# Substitutions in a minibinder against SpoIIAA-like

Target, SpoIIAA-like: MKPITVDGGKGTVDISAEGVLLLVWNPETVLAADDVHAAISKINEVADGVEYPMLIDITHTRAVTRQAKSAFSTKCAASRIALLGSNPVNRVIANFAMARRTLPCPTRFFASRDEAMAWLLEARRPVA

Starting minibinder: MDEAFLAFAKESPFEFLLLIAALQESGRGYPRNARAIRRAVKAQGYDEEDVEIMRREYLKQPKRDRREIARIVFRAFRRLRRR

Folding the sequences together gives this model.
């Protein structure tokens, strides 16, 4: 509906008309564990007990710390996660995380928003 | 040099694994730094499987992307070394 700022001001959370939870990080941010925890807290608040397919836009982030990775392994209100970005470093990191089976739900990296949304919506439950 | 690898692994652990993969592909600097690299791997709680999986995922990338990845992680490592 309307984007809601994550505590600390590094990103926003929204739910799209298609029922996809959108987490968008601000340009040049470095994601630490506290930032991820704040985002997860806001996501869980917005989701209110419902699981959503989730798009996380990390196109413009500078870095993600190890502690932030650990925070992403925490259970949250996501049925699947699409990471959106153009950085091939983040693509390989996501592939590594999936190969180690350290992620709590299906996670894929995309360079195209349209492809990410298509993948997220194949698993979406019908909205009446 | 030992401290640089340890610091990079602490600050950017995934990029550290990618740095290892890029050094192994190029053959430059890895043999000379193998002891320091192994120490940093152990210090971060990674095992041989972590190193091998990252190497495989890196090598799956097209050559253009591997060049870009290597440039990014080498630049980040050099910045850290300059203090």
């Amino acid at each position: 509906m309307k984007p809601i700022t994550v505590d600390g001001g590094k990103g926003t959370v929204d739910i799209s008309a298609e029922g996809v939870l959108l987490l968008v990080w601000n340009p040049e941010t470095v994601l630490a564990a506290d930032d991820v925890h704040a985002a997860i807290s806001k996501i869980n608040e917005v989701a209110d007990g419902v699981e959503y397919p989730m798009l996380i836009d990390i196109t413009h982030t500078r870095a993600v710390t190890r502690q932030a990775k650990s925070a992403f392994s925490t259970k949250c209100a996501a049925s699947r996660i699409a990471l959106l970005g153009s950085n091939p470093v983040n693509r390989v990191i996501a592939n590594f995380a999936m190969a180690r089976r350290t992620l709590p739900c299906p996670t894929r990296f995309f360079a195209s928003r349209d492809e990410a949304m298509a993948w997220l919506l194949e698993a979406r439950r019908p909205v009446a | 040099m030992d401290e640089a690898f340890l610091a990079f692994a602490k600050e950017s652990p995934f990029e550290f694994l990618l740095l290892i993969a890029a050094l192994q592909e190029s053959g430059r600097g890895y043999p000379r730094n193998a002891r320091a690299i192994r120490r940093a791997v152990k210090a971060q709680g990674y095992d041989e499987e972590d190193v091998e999986i990252m190497r495989r995922e890196y090598l799956k990338q097209p050559k253009r992307d591997r060049r870009e990845i290597a440039r990014i992680v080498f630049r980040a490592f050099r910045r850290l070394r300059r203090r």

All structures and binding outcomes here are computed predictions, untested by experiment.

## Trial 1: I72F

I72F left the modelled interaction essentially unchanged. In binder helix 5, Phe72 rested against the target's Val89 as isoleucine had, while binder Leu18 lost touch with that valine. The larger ring found no new partner, and the starting design remained the parent, the best design so far and the basis for the next trial.

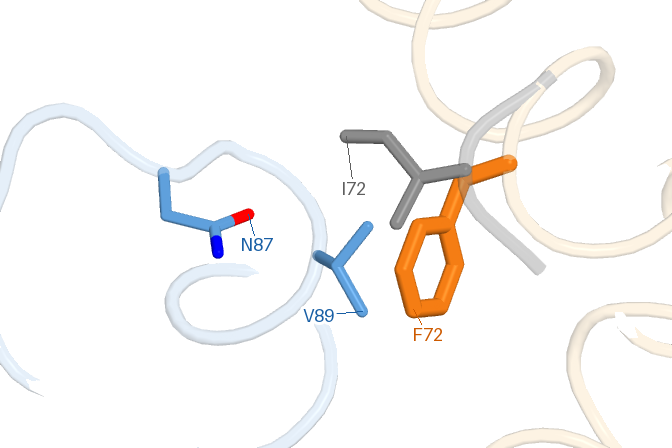
I72F beside target Asn87 and Val89, with the old side chain in gray, the new one in orange and target residues in blue. Dashes in these pictures mark polar contacts in a single prediction; the text counts only contacts that most of the models share.

## Trial 2: S12Y+F14D+E15K

S12Y+F14D+E15K made a better predicted binder. Tyr12 reached the target's Arg62, where serine had lacked a steady partner, and Lys15 hydrogen-bonded to that arginine's backbone.

In helix 2, Phe14 had lain against target Lys69, Ile93 and Phe96. Asp14 gave up Phe96 but kept Ile93, formed a salt bridge with Lys69 and hydrogen-bonded to the backbone of target Val64. A carboxylate plausibly suits the lysine better than a ring does, although this trial cannot apportion credit. All three substitutions were carried forward.

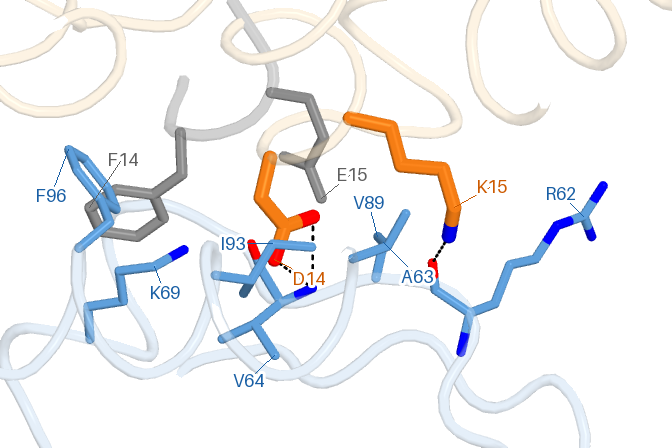
F14D and E15K among target residues including Arg62, Val64, Lys69 and Ile93.

## Trial 3: Y46L+Q61L+I69D

With Y46L+Q61L+I69D, the modelled interaction became much weaker. Leu46 only grazed the target's Arg66, on which the loop tyrosine had rested. Leu61 kept target Val92 but could not reproduce glutamine's hydrogen bond to Arg91. Asp69 lost target Pro88 and put a charge against nonpolar Val89. Any of these could have contributed, and none was kept.

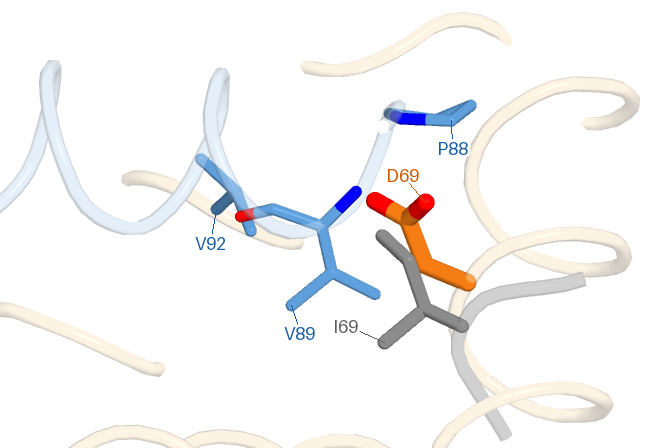
I69D with target Pro88, Val89 and Val92.

## Trial 4: D14T

The calculation disfavored D14T. Threonine still touched the target's Ile93, but lost both the salt bridge to Lys69 and the hydrogen bond to the Val64 backbone. A small polar side chain without the charge was apparently not enough, so Asp14 stayed.

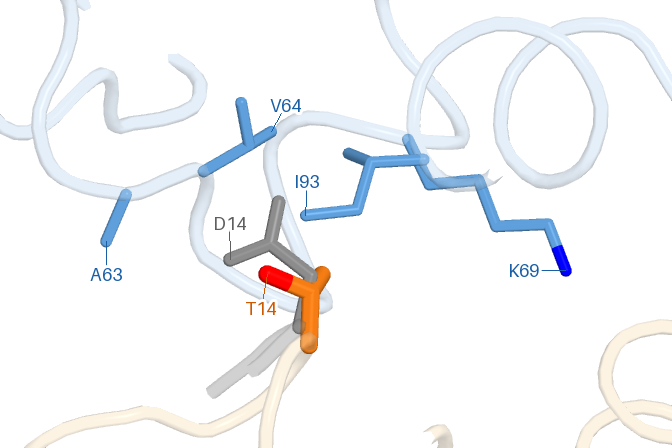
D14T with target Ala63, Val64, Lys69 and Ile93.

## Trial 5: M54Y

M54Y strengthened the modelled interaction and joined the parent. From helix 4, methionine had contacted only the target's Phe96. Tyrosine kept that contact, extended to Val92 and hydrogen-bonded to Lys69. Binder Tyr46 also gained a hydrogen bond to that lysine, while helix 2 lost some contacts, including the bond from Lys15 to target Arg62. A broad ring with a polar tip seems to suit this hydrophobic patch with a charged edge.

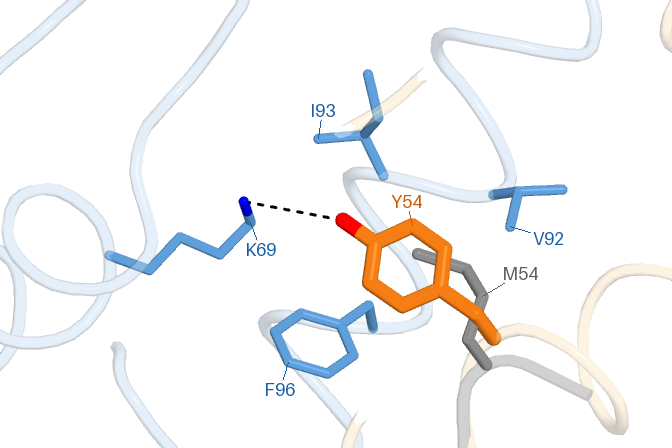
M54Y with target Lys69, Val92, Ile93 and Phe96.

## Trial 6: Q24R

Q24R gave a poorer predicted binder and was dropped. Neither side chain at this helix 2 position consistently reached the target. The hydrogen bond from binder Tyr46 to target Lys69 disappeared, suggesting an indirect effect whose cause the contacts do not reveal.

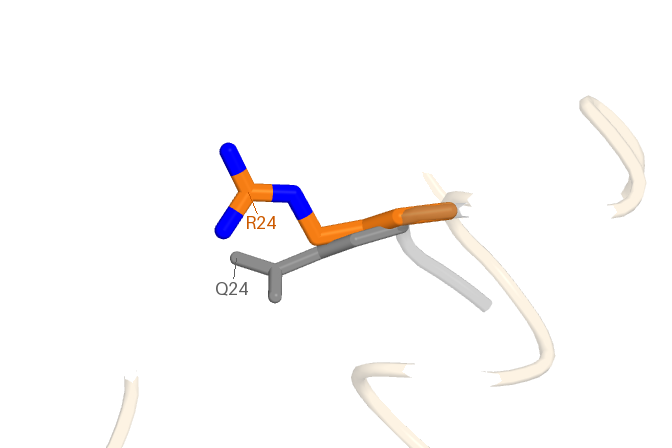
Q24R, with no target residue near enough to draw.

## Trial 7: I53N

I53N was strongly disfavored by the calculation. Ile53, in helix 4, had leaned on the target's Phe96 and Arg100, whereas asparagine retained only Phe96. Nearby, binder Asp50 lost its packing against target Arg66 and Phe96. A polar amide is probably a poor cover for an aromatic ring and the hydrocarbon stem of an arginine. The parent kept isoleucine.

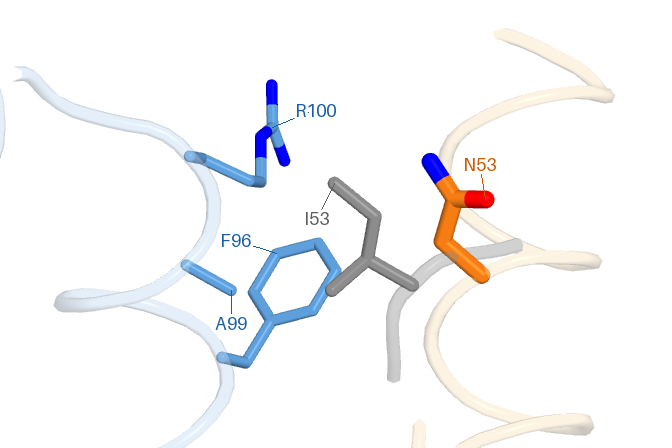
I53N with target Phe96, Ala99 and Arg100.

## Trial 8: I20E

The calculation favored I20E, and this design became the parent. Position 20, in helix 2, had no lasting contact with the target before or after. Elsewhere, binder Gln44 gained a backbone hydrogen bond to target Gln67, Tyr54 reached target Ile93, and Ile72 met target Asn87. Losses included the bond from Asp14 to the target's Val64 backbone. The binder may have settled differently, but no direct contact explains the gain.

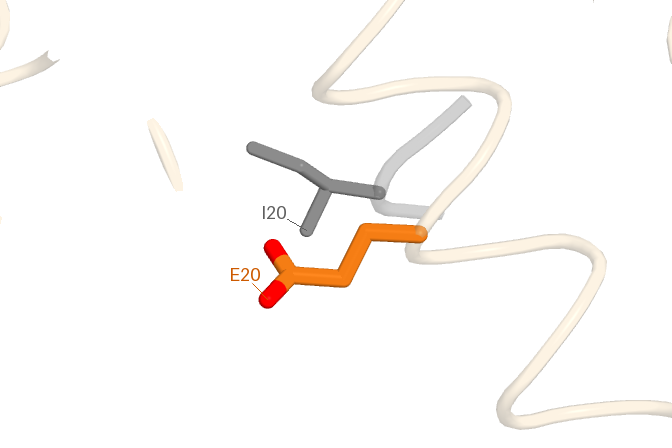
I20E, with no target residue within drawing range.

## Trial 9: Q61D

Q61D weakened the modelled interaction sharply. The loop glutamine had hydrogen-bonded to the target's Arg91 while lying against Val92. Aspartate made a salt bridge with Arg91 but left Val92, and binder Tyr54 and Asp65 lost target Ile93 and Pro88, respectively. Glutamine's extra reach seems to have been worth more than a charge pair, and it was retained.

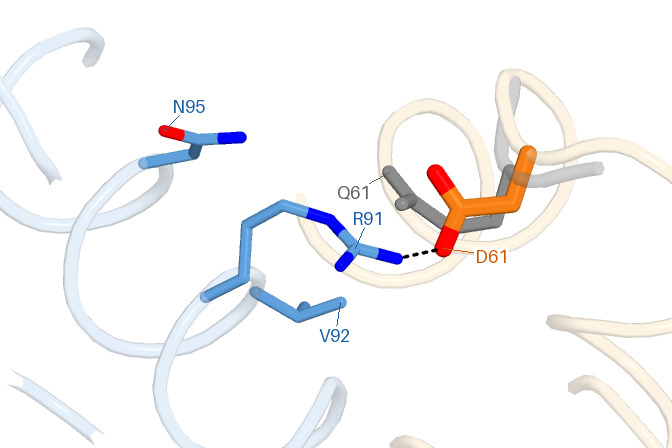
Q61D with target Arg91, Val92 and Asn95.

## Trial 10: D2E+Y54M+E57Q

D2E+Y54M+E57Q produced a poorer predicted binder, leaving the parent in place. Position 2 stayed off the interface, and Gln57 preserved glutamate's contacts with the target's Asn95. Returning to Met54 gave up target Val92 and Ile93, while binder Asp14 and Tyr46 lost their bonds to target Lys69. The reversion is the likeliest cause given trial 5, though the other substitutions may have contributed.

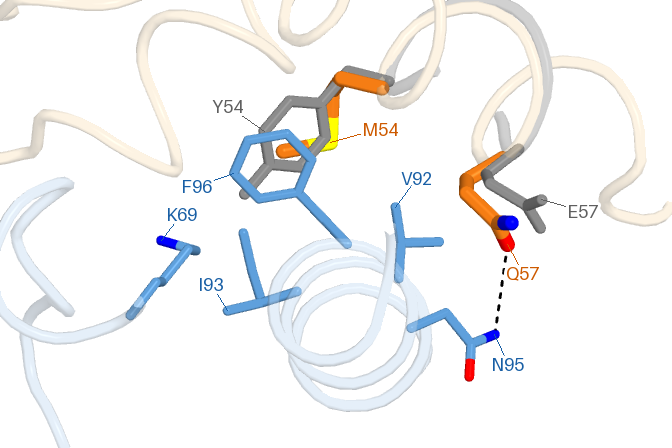
Y54M and E57Q with target Lys69, Val92, Ile93, Asn95 and Phe96.

## Trial 11: Y54F

After Y54F, the modelled interaction was weaker. Phenylalanine touched only the target's Phe96, where tyrosine had also covered Val92 and Ile93. Tyr54 no longer showed its hydrogen bond to target Lys69 in this parent, so the hydroxyl may instead have helped position the ring. Tyrosine stayed.

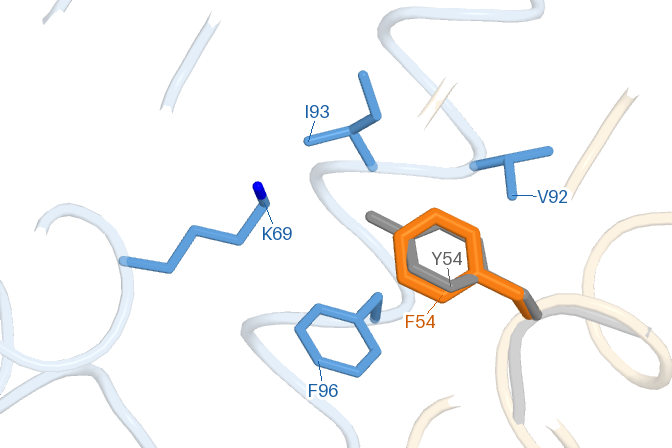
Y54F with target Lys69, Val92, Ile93 and Phe96.

## Trial 12: D50W

D50W made a far poorer predicted binder and was discarded. Asp50, in helix 4, had formed salt bridges with the target's Arg66 and Arg100 while touching Phe96. Tryptophan lay against target Arg66, Lys69 and Phe96 but offered no charge, and binder Asp47 also lost its bridge to target Arg100. Bulk apparently could not replace an acid between the arginines.

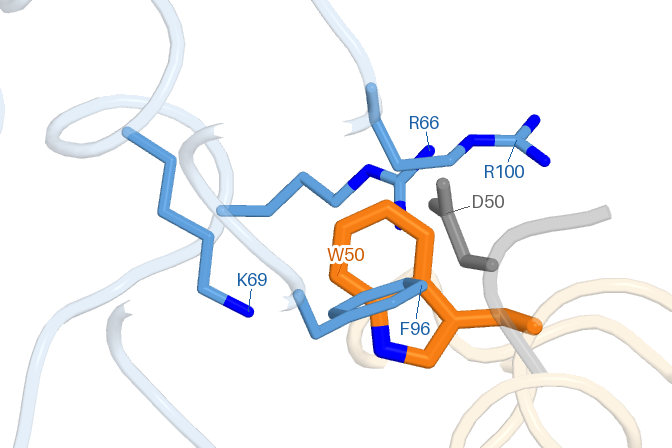
D50W with target Arg66, Lys69, Phe96 and Arg100.

## Trial 13: D14I

The calculation heavily disfavored D14I. Isoleucine touched the target's Ala63 and Ile93 but gave up the salt bridge to Lys69. Binder Asp50 paired with that lysine instead, while Tyr46 lost target Arg66 and Lys69. Together with D14T, this suggests that the charge at position 14 matters, and aspartate was again kept.

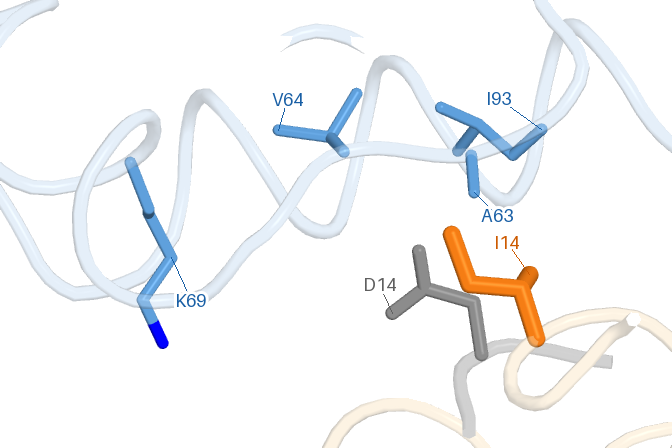
D14I with target Ala63, Val64, Lys69 and Ile93.

## Trial 14: E49Y

E49Y weakened the modelled interaction and was not adopted. In helix 4, glutamate's salt bridge to the target's Arg100 became simple packing by tyrosine. New contacts elsewhere, such as binder Tyr46 against target Phe96, seemingly did not make up for the lost charge pair.

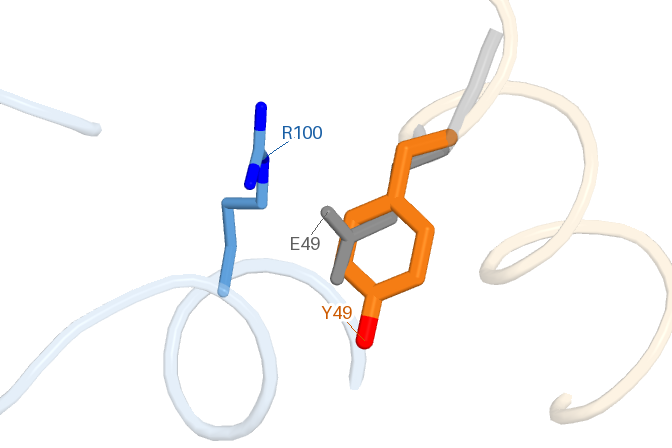
E49Y with target Arg100.

## Trial 15: L18P+E49D+I69L

L18P+E49D+I69L yielded a much poorer predicted binder. Pro18 lost leucine's contact with the target's Val92, and proline, lacking a backbone NH, could also disturb helix 2. The shorter Asp49 scarcely reached target Arg100, while Leu69 kept target Pro88 and Val89 and added Val92. The first two substitutions look more costly, but none was tested alone, and all were dropped.

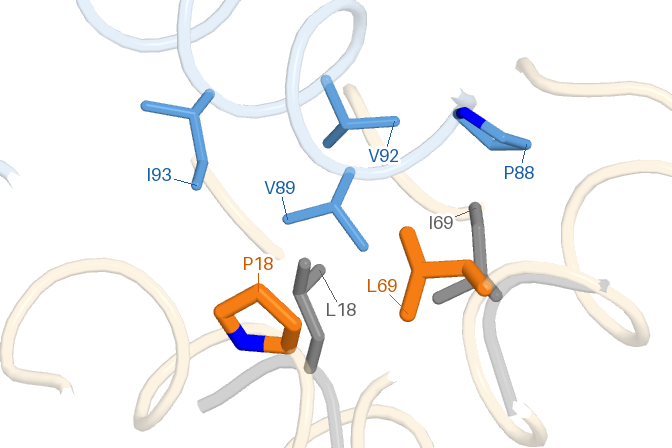
I69L and L18P with target Pro88, Val89, Val92 and Ile93.

## Trial 16: I72H

I72H was disfavored by the calculation, and the parent stood. Histidine kept the target's Val89 but lost Asn87. Since phenylalanine had been tolerated here in the starting design, polarity is a more plausible problem than the ring shape.

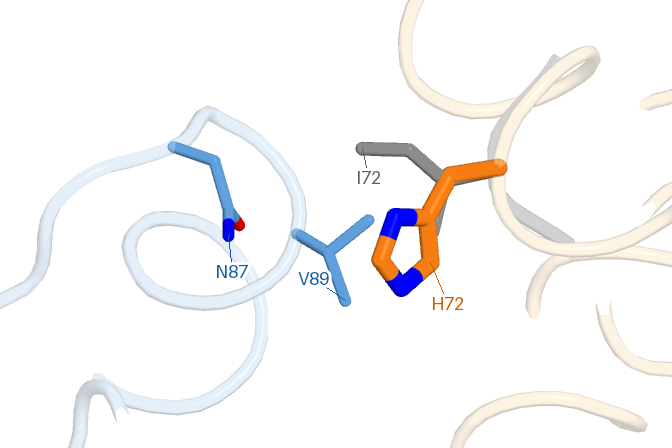
I72H with target Asn87 and Val89.

## The final design: S12Y+F14D+E15K+I20E+M54Y

The best design came from trial 8 and was a far better predicted binder than the starting one.

Final sequence: MDEAFLAFAKEYPDKFLLLEAALQESGRGYPRNARAIRRAVKAQGYDEEDVEIYRREYLKQPKRDRREIARIVFRAFRRLRRR

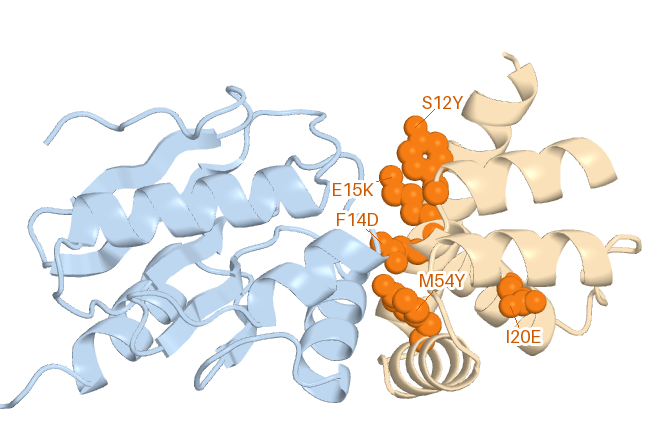
The final complex, with the target in pale blue, the binder in pale orange and side chains that differ from the start as orange spheres.

## What this target wants from a binder

The predictions favor nonpolar cover for the target's Pro88, Val89, Val92, Ile93 and Phe96. The binder supplied it mainly through Leu18, Ile53, Tyr54, Ile69 and Ile72. At position 54, tyrosine was preferred to both methionine and phenylalanine.

Around that patch, they favor acids facing the target's basic residues: binder Asp14 for Lys69, Asp50 for Arg66 and Arg100, Asp47 and Glu49 for Arg100, and Asp65 for Arg91. Side chains that both pack and hydrogen-bond filled out the modelled interface, with Tyr46 at target Arg66 and Lys69, Glu57 at target Asn95, and Gln61 at target Arg91 and Val92. Several of these positions were never varied alone, so their roles are inferred from contacts.

The predictions argue against uncharged replacements for the binder's acids at 14, 49 and 50, against polar residues at 53 and 72, and against shortening Gln61 to gain a salt bridge. Proline in helix 2 and a charge at 69 are also suspect, though each was tried only in combination. Positions off the interface deserve attention too, since the calculation favored glutamate at 20 and disfavored arginine at 24.